# Side-chain changes in a minibinder for low choriolytic enzyme

The target is low choriolytic enzyme from Oryzias latipes.

Target sequence: NAMKCFGAPDSCRWPKSSNGIVKVPYVVSDNYESDEKETIRNAMKEFAEKTCIHFVPRNNERAYLSLEPRFGCKSMMGYVGDKQVVVLQRFGCIKHAVIQHELLHALGFYHEHTRSDRDQHVKINWENIIKDFTHNFDKNDTDNLGTPYDYGSIMHYGRTAFGKDRKETITPIPNPKAAIGQTERMSDIDILRVNKLYKC

Starting binder sequence: GSYSYSDEEFYNLLKAAYKLMGVKDPAKAAINQLKALDNGDKAAVEAFLKKLKKHVDGDHRKRTARAIKLLKEGKYEDMLFELFKVLKELA

Predicted complex (target, then binder):
């Protein structure tokens, strides 16, 4: 479910160092409390343990992630080549899975249910989606890296996401009861995709 | 460009607040307020907080008043924390 770069190949990927490490510089806002900062660091730590992605404290780098407690949980997609904000509102977003979800966006990964081949794996119940949020269910032109559709991806919406009166908006195929929307940590396939995209 | 699945929780909390306040179309009001929060529209946020304060009492009113104070002091991020804590407690 990786974004395709506009223009030069890999122009939207964080650069890889000669030693095989992808350094992603970051700054955490001073307006977070110490326990919130620790939660952020712990979510980042798993990337270095399981991939070649190393989030490192920024020194002088032009391109970096600025983690800021603005409204919402959201991130720019991929490498921008300059300061890019990862928004983690103090109420609601300082959770291991939410932080990893937003960091995966910053690494260039879309939501799973927006995969170019998603219609083979889920049914979107358009009639049940709150009108103002229907665009969240549009397909993206994705590079799936030869990986199967992952119902357990941390990037996968839950079955009632944005549903009118909590109605189902996403129904898995062929098993409508397959679990989706887990909020614990990156799945094995999430990790595999990072490693494939960045040639770790 | 940003992708966020968290908008649903914040939308629902705002919608519940507007319903509490007796607004005719809470869903539309919640969408408009979500946009105001995202854009940092301090005037719209202050108007919402003042209206909410009139419709709550006790600790909720005190926390809402604190959110208004934080907003006026330019401490937008702290105001957001207080606001959504109140909205969650009311829901």
């Amino acid at each position: 479910n990786a974004m395709k770069c506009f223009g030069a190949p890999d122009s939207c990927r964080w650069p890889k160092s000669s030693n095989g490490i992808v350094k992603v510089p970051y700054v955490v806002s001073d307006n977070y409390e110490s326990d919130e900062k620790e939660t952020i660091r712990n979510a980042m730590k798993e990337f270095a343990e399981k991939t070649c992605i190393h989030f490192v404290p920024r020194n002088n780098e032009r391109a970096y992630l600025s983690l800021e407690p603005r409204f919402g949980c959201k991130s720019m997609m991929g490498y921008v080549g300059d300061k890019q904000v990862v928004v983690l509102q103090r109420f609601g977003c300082i959770k291991h899975a939410v932080i990893q979800h937003e960091l995966l966006h910053a690494l260039g990964f879309y939501h799973e249910h927006t995969r170019s081949d998603r219609d083979q794996h889920v049914k979107i119940n358009w009639e049940n989606i709150i009108k103002d949020f229907t665009h969240n269910f549009d397909k993206n032109d994705t590079d799936n890296l030869g990986t199967p559709y992952d119902y357990g991806s941390i990037m996968h919406y839950g079955r009632t996401a944005f549903g009118k009166d909590r109605k189902e908006t996403i129904t898995p195929i062929p098993n409508p009861k397959a679990a989706i929307g887990q909020t614990e940590r990156m799945s094995d396939i999430d990790i595999l995709r990072v490693n494939k995209l960045y040639k770790c | 460009g940003s992708y966020s699945y968290s908008d649903e929780e914040f939308y629902n909390l705002l919608k519940a607040a507007y319903k509490l306040m007796g607004v005719k179309d809470p869903a539309k009001a919640a969408i408009n307020q979500l946009k105001a929060l995202d854009n940092g529209d301090k005037a719209a946020v202050e108007a919402f907080l003042k209206k909410l304060k009139k419709h709550v009492d006790g600790d909720h009113r005190k926390r809402t008043a604190r959110a208004i104070k934080l907003l006026k002091e330019g401490k937008y991020e702290d105001m957001l924390f207080e606001l959504f804590k109140v909205l969650k407690e009311l829901a």

Structures and outcomes are computed, not measured, with each change judged by how a model rates the predicted interface.

1. The starting binder is the first parent. Its Leu37, in helix 2, rests on target Phe71, and its Phe81, in helix 5, on target Arg90 and Phe91. What does L37M+F81N do? The mutant is predicted to bind slightly better and becomes the parent. Met37 keeps the Phe71 contact, while Asn81 stays against Arg90 and hydrogen bonds to the Phe91 backbone. Binder Leu13 also reaches Phe91. A well-placed amide may make up for the lost ring, though either change could be responsible.

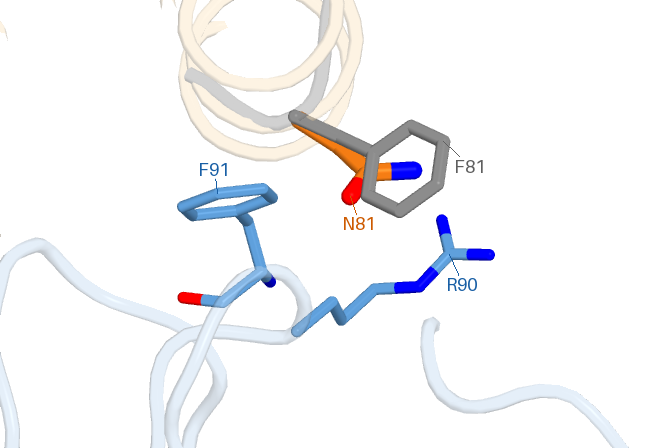
F81N beside target Arg90 and Phe91, with the old side chain gray, the new one orange and target residues blue. In every panel, a dashed line is a polar contact in that particular model; only those that persist from model to model count as bonds in the text.

2. Binder Asp57, in a loop, and Glu82, in helix 5, make no lasting contact with the target. Does D57S+E82I matter? It is predicted to be tolerated, with no real gain, so the parent stays. Neither new side chain engages the target, which probably explains the result. Elsewhere, binder Ser6 gains a hydrogen bond to the backbone of target Cys73, and binder Asn81 loses its bond to target Phe91.

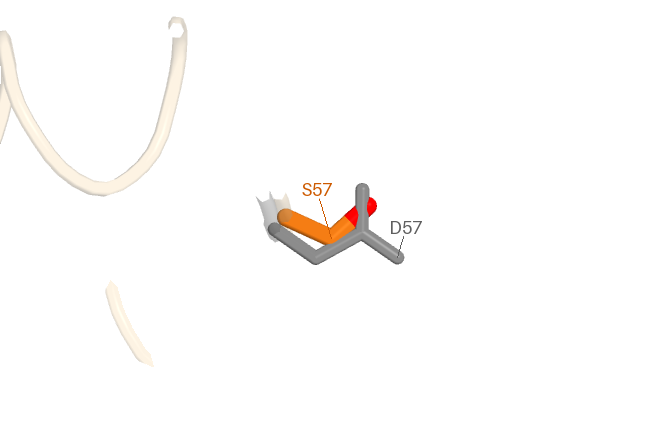
D57S, with no target residue near enough to draw.

3. Binder Ser6, in helix 1, touches target Cys73, while Glu77, in helix 5, hydrogen bonds to target Asn31 and lies against Pro69. What happens when S6G+E77G removes both side chains? Predicted binding is about the same, and the parent is kept. The glycines only graze the target, but the binder's first residues form new hydrogen bonds to target Cys73, His101 and His111. These may offset the losses, or the old contacts may be worth little.

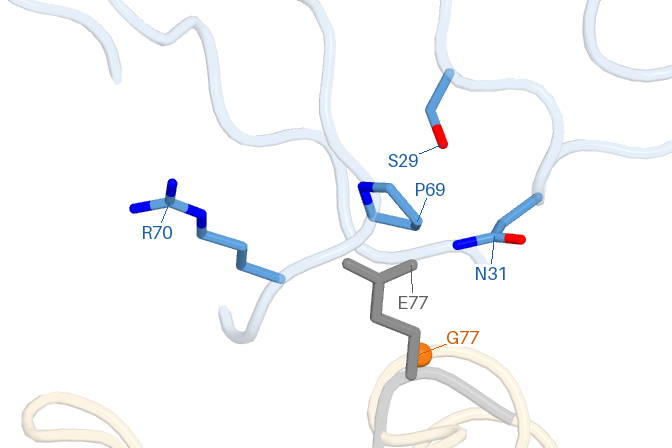
E77G near target Asn31, Pro69 and Arg70.

4. In binder helix 1, Glu9 skims target Phe91 and Gly92, and Phe10 nestles among target Phe71, Gly72, Gln89 and Phe91. Leu34, in helix 2, spans target Phe71 and Phe133. How does E9L+F10N+L34V fare? The predicted effect is slightly negative, and the mutant is dropped. Leu9 meets Phe91, Asn10 keeps Phe71 and hydrogen bonds to Gln89, and Val34 reaches only Phe71. Thinner cover of the target's aromatic rings may cost a little in this combination, but no single change can be blamed.

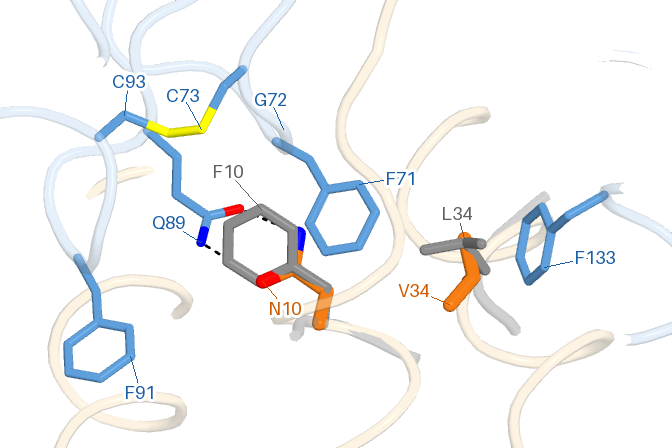
F10N+L34V among target Phe71, Gln89, Phe91 and Phe133.

5. Ser4, in the binder's N-terminal loop, hydrogen bonds to the backbone of target Cys73. Binder Tyr11 lies on target Ile130 and Phe133, and binder Asp38 forms a salt bridge with target Lys74. What follows from S4M+Y11I+D38E? By the model, this mutant is less likely to bind, so the parent stands. Met4 turns to Phe133, Ile11 touches Phe133 and target Phe162, and Glu38 preserves the salt bridge. Binder Ile31 and Leu34 both leave Phe133, so the new packing may merely displace the old while giving up a polar contact.

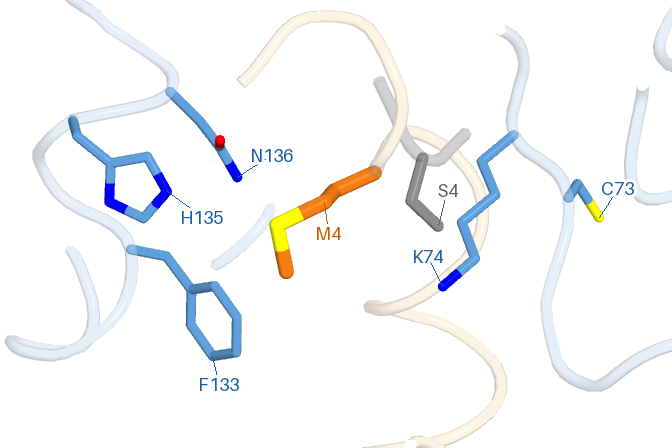
S4M with target Cys73, Lys74, Phe133 and Asn136.

6. Binder Ser4 bonds to the backbone of target Cys73. At the start of helix 1, Tyr5 also bonds to that backbone and touches target Val98 and His101, while Ser6 rests on Cys73. What does S4E+Y5P+S6Q bring? It is predicted to be advantageous and becomes the parent. Glu4 hydrogen bonds to target His101, His105 and His111, Pro5 sits on target Tyr157, and Gln6 spans Cys73 and Val98. Those histidines belong to this protease's zinc-binding motif. A carboxylate plausibly suits them despite the like charge of nearby target Glu102, and proline may steady the helix start, though the contributions are not separated.

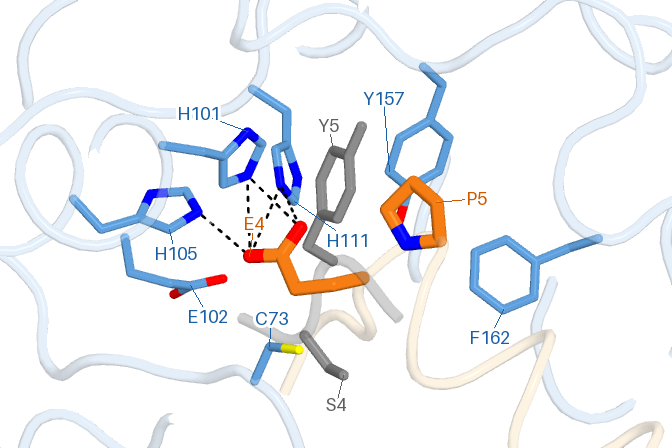
S4E+Y5P beside target His101, Glu102, His105, His111 and Tyr157.

7. Binder Gln6 now lies against target Cys73 and Val98, and its neighbor Asp7 hydrogen bonds to the Cys73 backbone. What is the effect of Q6G+D7V? The mutant is predicted to bind worse and is set aside. Gly6 hardly reaches Cys73, and Val7 only brushes target Phe133 and Phe162. Binder Glu4 and Pro5 also lose their packing on target His101 and Tyr157, respectively. Loosening both holds on Cys73 at once probably unsettles the start of helix 1.

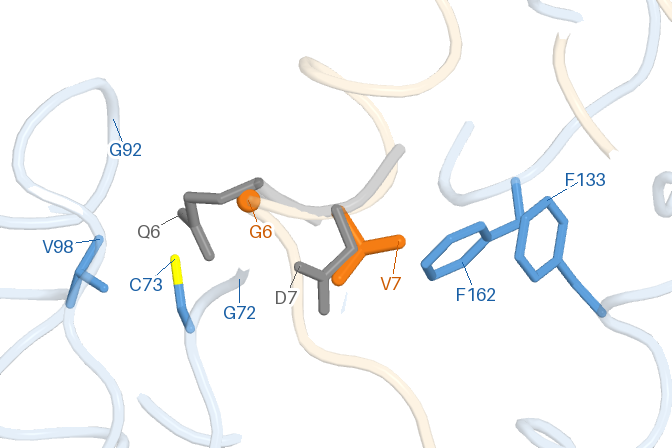
Q6G+D7V with target Cys73, Val98, Phe133 and Phe162.

8. Binder Phe10 fills a pocket lined by target Phe71, Gly72, Gln89, Phe91, Gly92 and Cys93, and binder Glu77 contacts target Asn31 and Pro69. Does F10Y+E77M shift the balance? The predicted effect is neutral, leaving the parent in place. Tyr10 adds hydrogen bonds to Gln89 and the Phe91 backbone but leaves Gly92 and Cys93, and Met77 keeps only Pro69. The new bonds may just repay the lost contacts and the cost of taking a hydroxyl out of water.

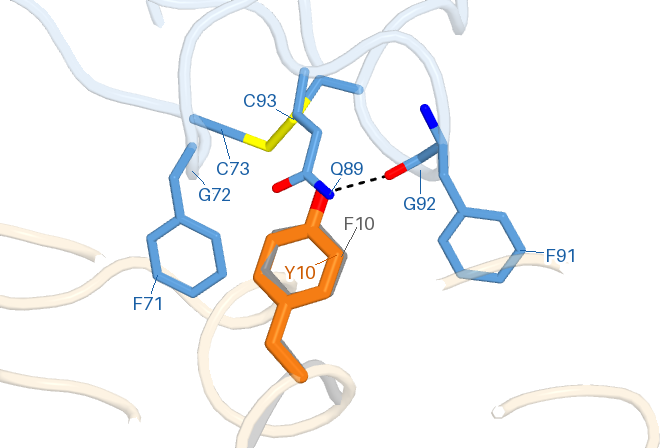
F10Y among target Phe71, Gly72, Gln89 and Phe91.

9. Tyr3, in the binder's N-terminal loop, lies on target Phe133 and Phe162. Ile31, in helix 2, touches target Asp132 and Phe133, and Lys88, in helix 5, touches target Phe91. How does Y3F+I31R+K88M compare with the parent? It is predicted to be severely damaging and is discarded. Phe3 and Met88 keep the old contacts, while Arg31 trades Phe133 for a salt bridge with Asp132, close to the positive charge of target Lys131. Binder Asp7 also loses its bond to target Cys73. These modest shifts do not explain so large a drop.

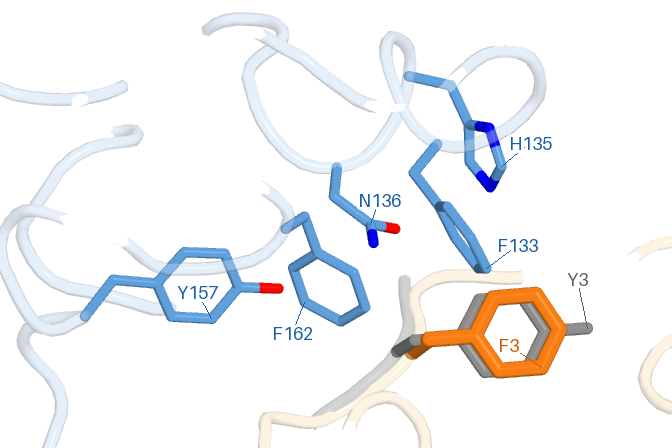
Y3F beside target Phe133, Asn136, Tyr157 and Phe162.

10. Binder Ser2 lightly brushes target His111, His135 and Asn136, while binder Glu4 hydrogen bonds to target His101, His105 and His111. What does S2L+E4L do to this loop? The model makes the mutant less likely to bind, and the parent remains. Leu2 finds target Tyr110 and His111. Leu4 occupies much the same place as the glutamate but cannot form its hydrogen bonds, and binder Tyr3 slips off target Phe133 and Phe162. Filling this polar site with hydrocarbon appears not to be enough.

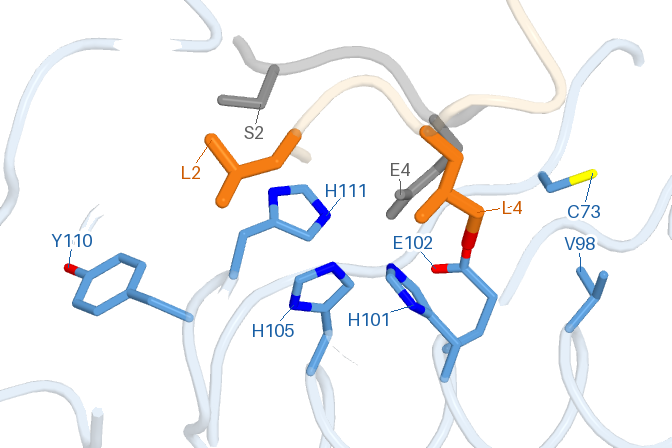
S2L+E4L near target His101, Glu102, His105, Tyr110 and His111.

11. In binder helix 1, Gln6 touches target Cys73 and Val98, and Glu8 both leans on target Phe162 and hydrogen bonds to its backbone. What comes of Q6L+E8V? The predicted effect is strongly negative, so neither change is kept. Leu6 and Val8 retain the packing partners, but the bond to Phe162 is gone, and binder Glu4 no longer presses against target Cys73 and His101. The lost bond and valine's poor fit to helices are plausible causes, although Leu6 may contribute.

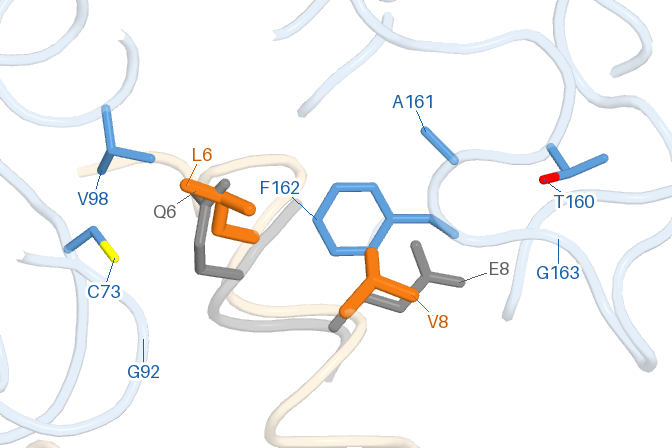
Q6L+E8V with target Cys73, Val98, Ala161 and Phe162.

12. Binder Tyr3 rests on target Phe133 and Phe162, with its backbone bonded to target Asn136 and Tyr157, and binder Glu4 sits in the target's histidine cluster. How does the design respond to Y3W+E4K? It is predicted to bind worse, and the parent is retained. The loop rearranges, with Trp3 moving to target Met77, His105, Tyr110 and His111. Lys4 leaves the histidines and ends up near the like charge of target Lys74. As with leucine, this suggests that position 4 needs its acid, though tryptophan's bulk may also drive the move.

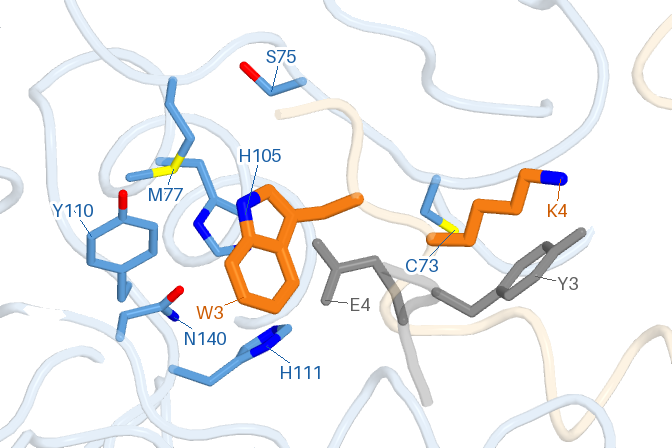
Y3W+E4K, with the old binder laid onto the new pose, near target Met77, His105, Tyr110 and His111.

13. Binder Ile31 lies against target Asp132 and Phe133, and Lys85, in helix 5, just reaches target Phe91. What about I31R+K85M? This mutant is about as likely to bind as the parent, by the model, and is not adopted. Arg31 again pairs with Asp132 near target Lys131, this time keeping Phe133, while Met85 stays marginal. Attraction and repulsion may roughly cancel. Arg31 alone is therefore unlikely to account for the drop in mutant 9.

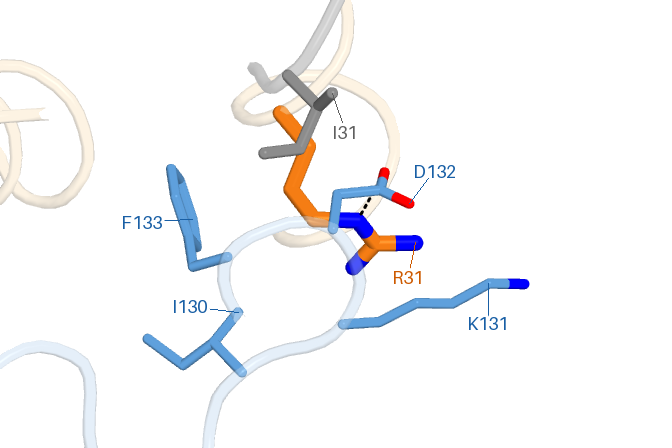
I31R beside target Lys131, Asp132 and Phe133.

14. Binder Tyr3 contacts target Phe133 and Phe162. In helix 5, Asp78 bonds to target Asn31 and forms a salt bridge with target Arg90, which binder Asn81 also touches. What does Y3H+D78N+N81Y change? Predicted binding hardly moves, and the parent stays. His3 keeps the tyrosine's contacts and adds hydrogen bonds to target His135 and Asn136. Asn78 holds Arg90 by a hydrogen bond, and Tyr81 covers Arg90 and target Phe91. These additions may balance the lost salt bridge.

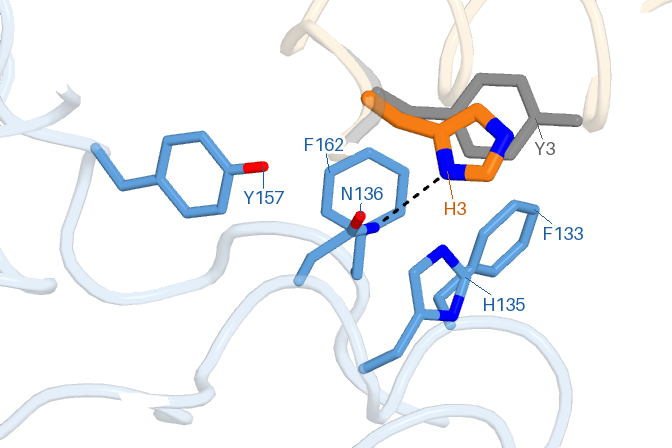
Y3H among target Phe133, His135, Asn136, Tyr157 and Phe162.

15. The backbone of binder Gly1 hydrogen bonds to target His135, and binder Gln6 touches target Cys73 and Val98. Does G1H+Q6M make a difference? The pair is predicted to be tolerated without benefit and is not carried forward. His1 makes the same backbone bond, which needs no particular side chain. Met6 keeps Cys73 and exchanges Val98 for target Gly92 and Lys95, apparently an even trade. A nonpolar residue can thus be accommodated at position 6.

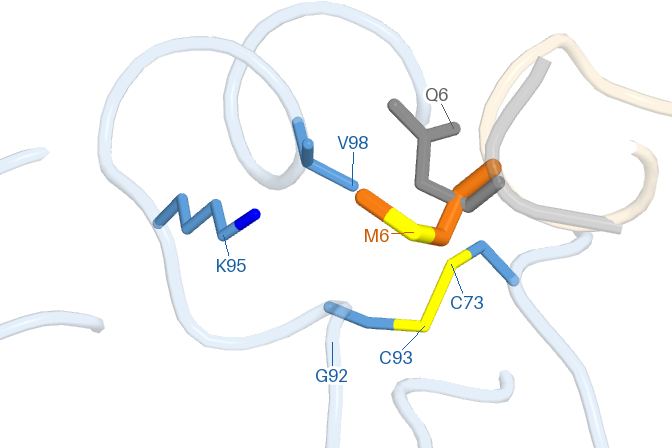
Q6M near target Cys73, Gly92, Lys95 and Val98.

16. Binder Leu34 spans target Phe71 and Phe133, and binder Glu77 contacts target Asn31 and Pro69. What results from L34V+E77G? The predicted effect is slightly positive, and the mutant becomes the parent. Val34 keeps only Phe71, and Gly77 scarcely meets the target. However, binder Leu80 now reaches target Arg70, and binder Asn81 regains its bond to the backbone of target Phe91. Smaller side chains may let helix 5 settle more snugly. Both changes appear in mutants 3 or 4 without a gain, so context seems to matter.

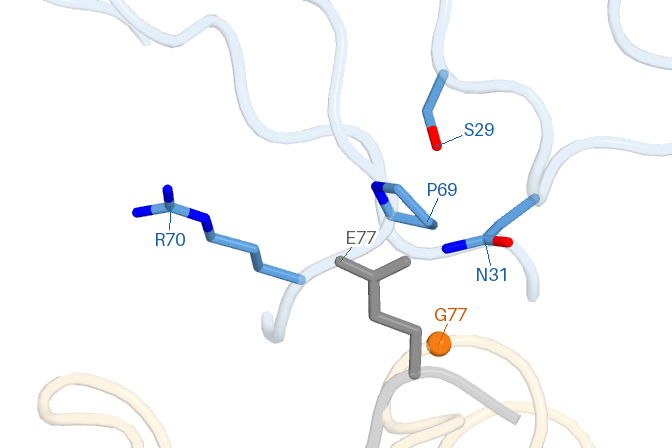
E77G with target Ser29, Asn31, Pro69 and Arg70.

17. Binder Gln6 rests on target Cys73 and Val98, and binder Phe10 fills the pocket between target Phe71 and Phe91. How does Q6P+F10N turn out? It is predicted to bind about as well as the parent, which is kept. Pro6 preserves the glutamine's contacts. Asn10 gives up most of the pocket but touches Phe71 and hydrogen bonds to target Gln89, while binder Glu9 moves onto Phe91. These contacts, with new ones from binder Ser2 to target His111 and Asn136, may compensate for the ring.

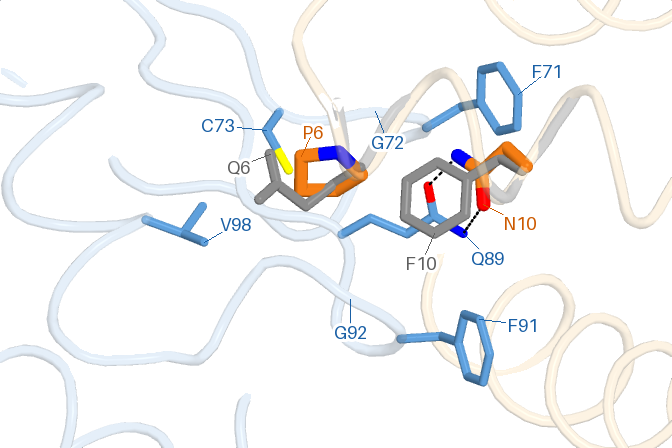
Q6P+F10N among target Phe71, Cys73, Gln89, Phe91 and Val98.

The best design overall is mutant 16, which carries S4E+Y5P+S6Q+L34V+L37M+E77G+F81N. It is predicted to bind far better than the starting binder, and its interface is modelled with confidence.

Final binder sequence: GSYEPQDEEFYNLLKAAYKLMGVKDPAKAAINQVKAMDNGDKAAVEAFLKKLKKHVDGDHRKRTARAIKLLKEGKYGDMLNELFKVLKELA

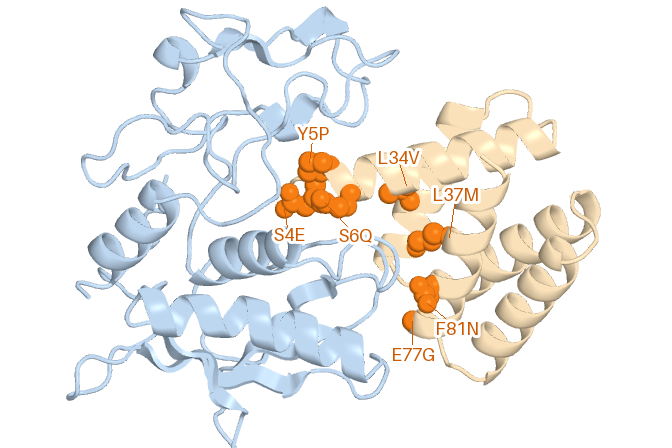
The whole final complex, with the target pale blue, the binder pale orange and side chains that differ from the start as orange spheres.

What does this target want from a binder? Above all, the predictions favor an N-terminal segment anchored by polar contacts. Binder Glu4 offers a carboxylate to target His101, His105 and His111, while binder Asp7 and Glu8 bond to the target backbone at Cys73 and Phe162. Around them, the favored binder has a polar ring, tyrosine or histidine, at position 3 and proline at position 5. Position 6 is more permissive, with glutamine, methionine and proline all found in comparable mutants.

The predictions also favor mostly nonpolar cover for the target's aromatic rings. Binder Val34, Met37, Leu80 and Phe84 meet target Phe71, binder Leu13 and Phe84 meet target Phe91, and binder Tyr11 and Ile31 meet target Phe133. Binder position 10 takes an aromatic ring or, in some settings, asparagine. Binder Asp38 and Asp78 pair with target Lys74 and Arg90, binder Asn81 offers an amide to the target backbone, and position 77 needs no side chain.

The predictions disfavor mutants with leucine, methionine or lysine at binder position 4, those with valine in place of Asp7 or Glu8, and the combination Y3F+I31R+K88M. Because every mutant combines changes, each preference at a single position remains an inference.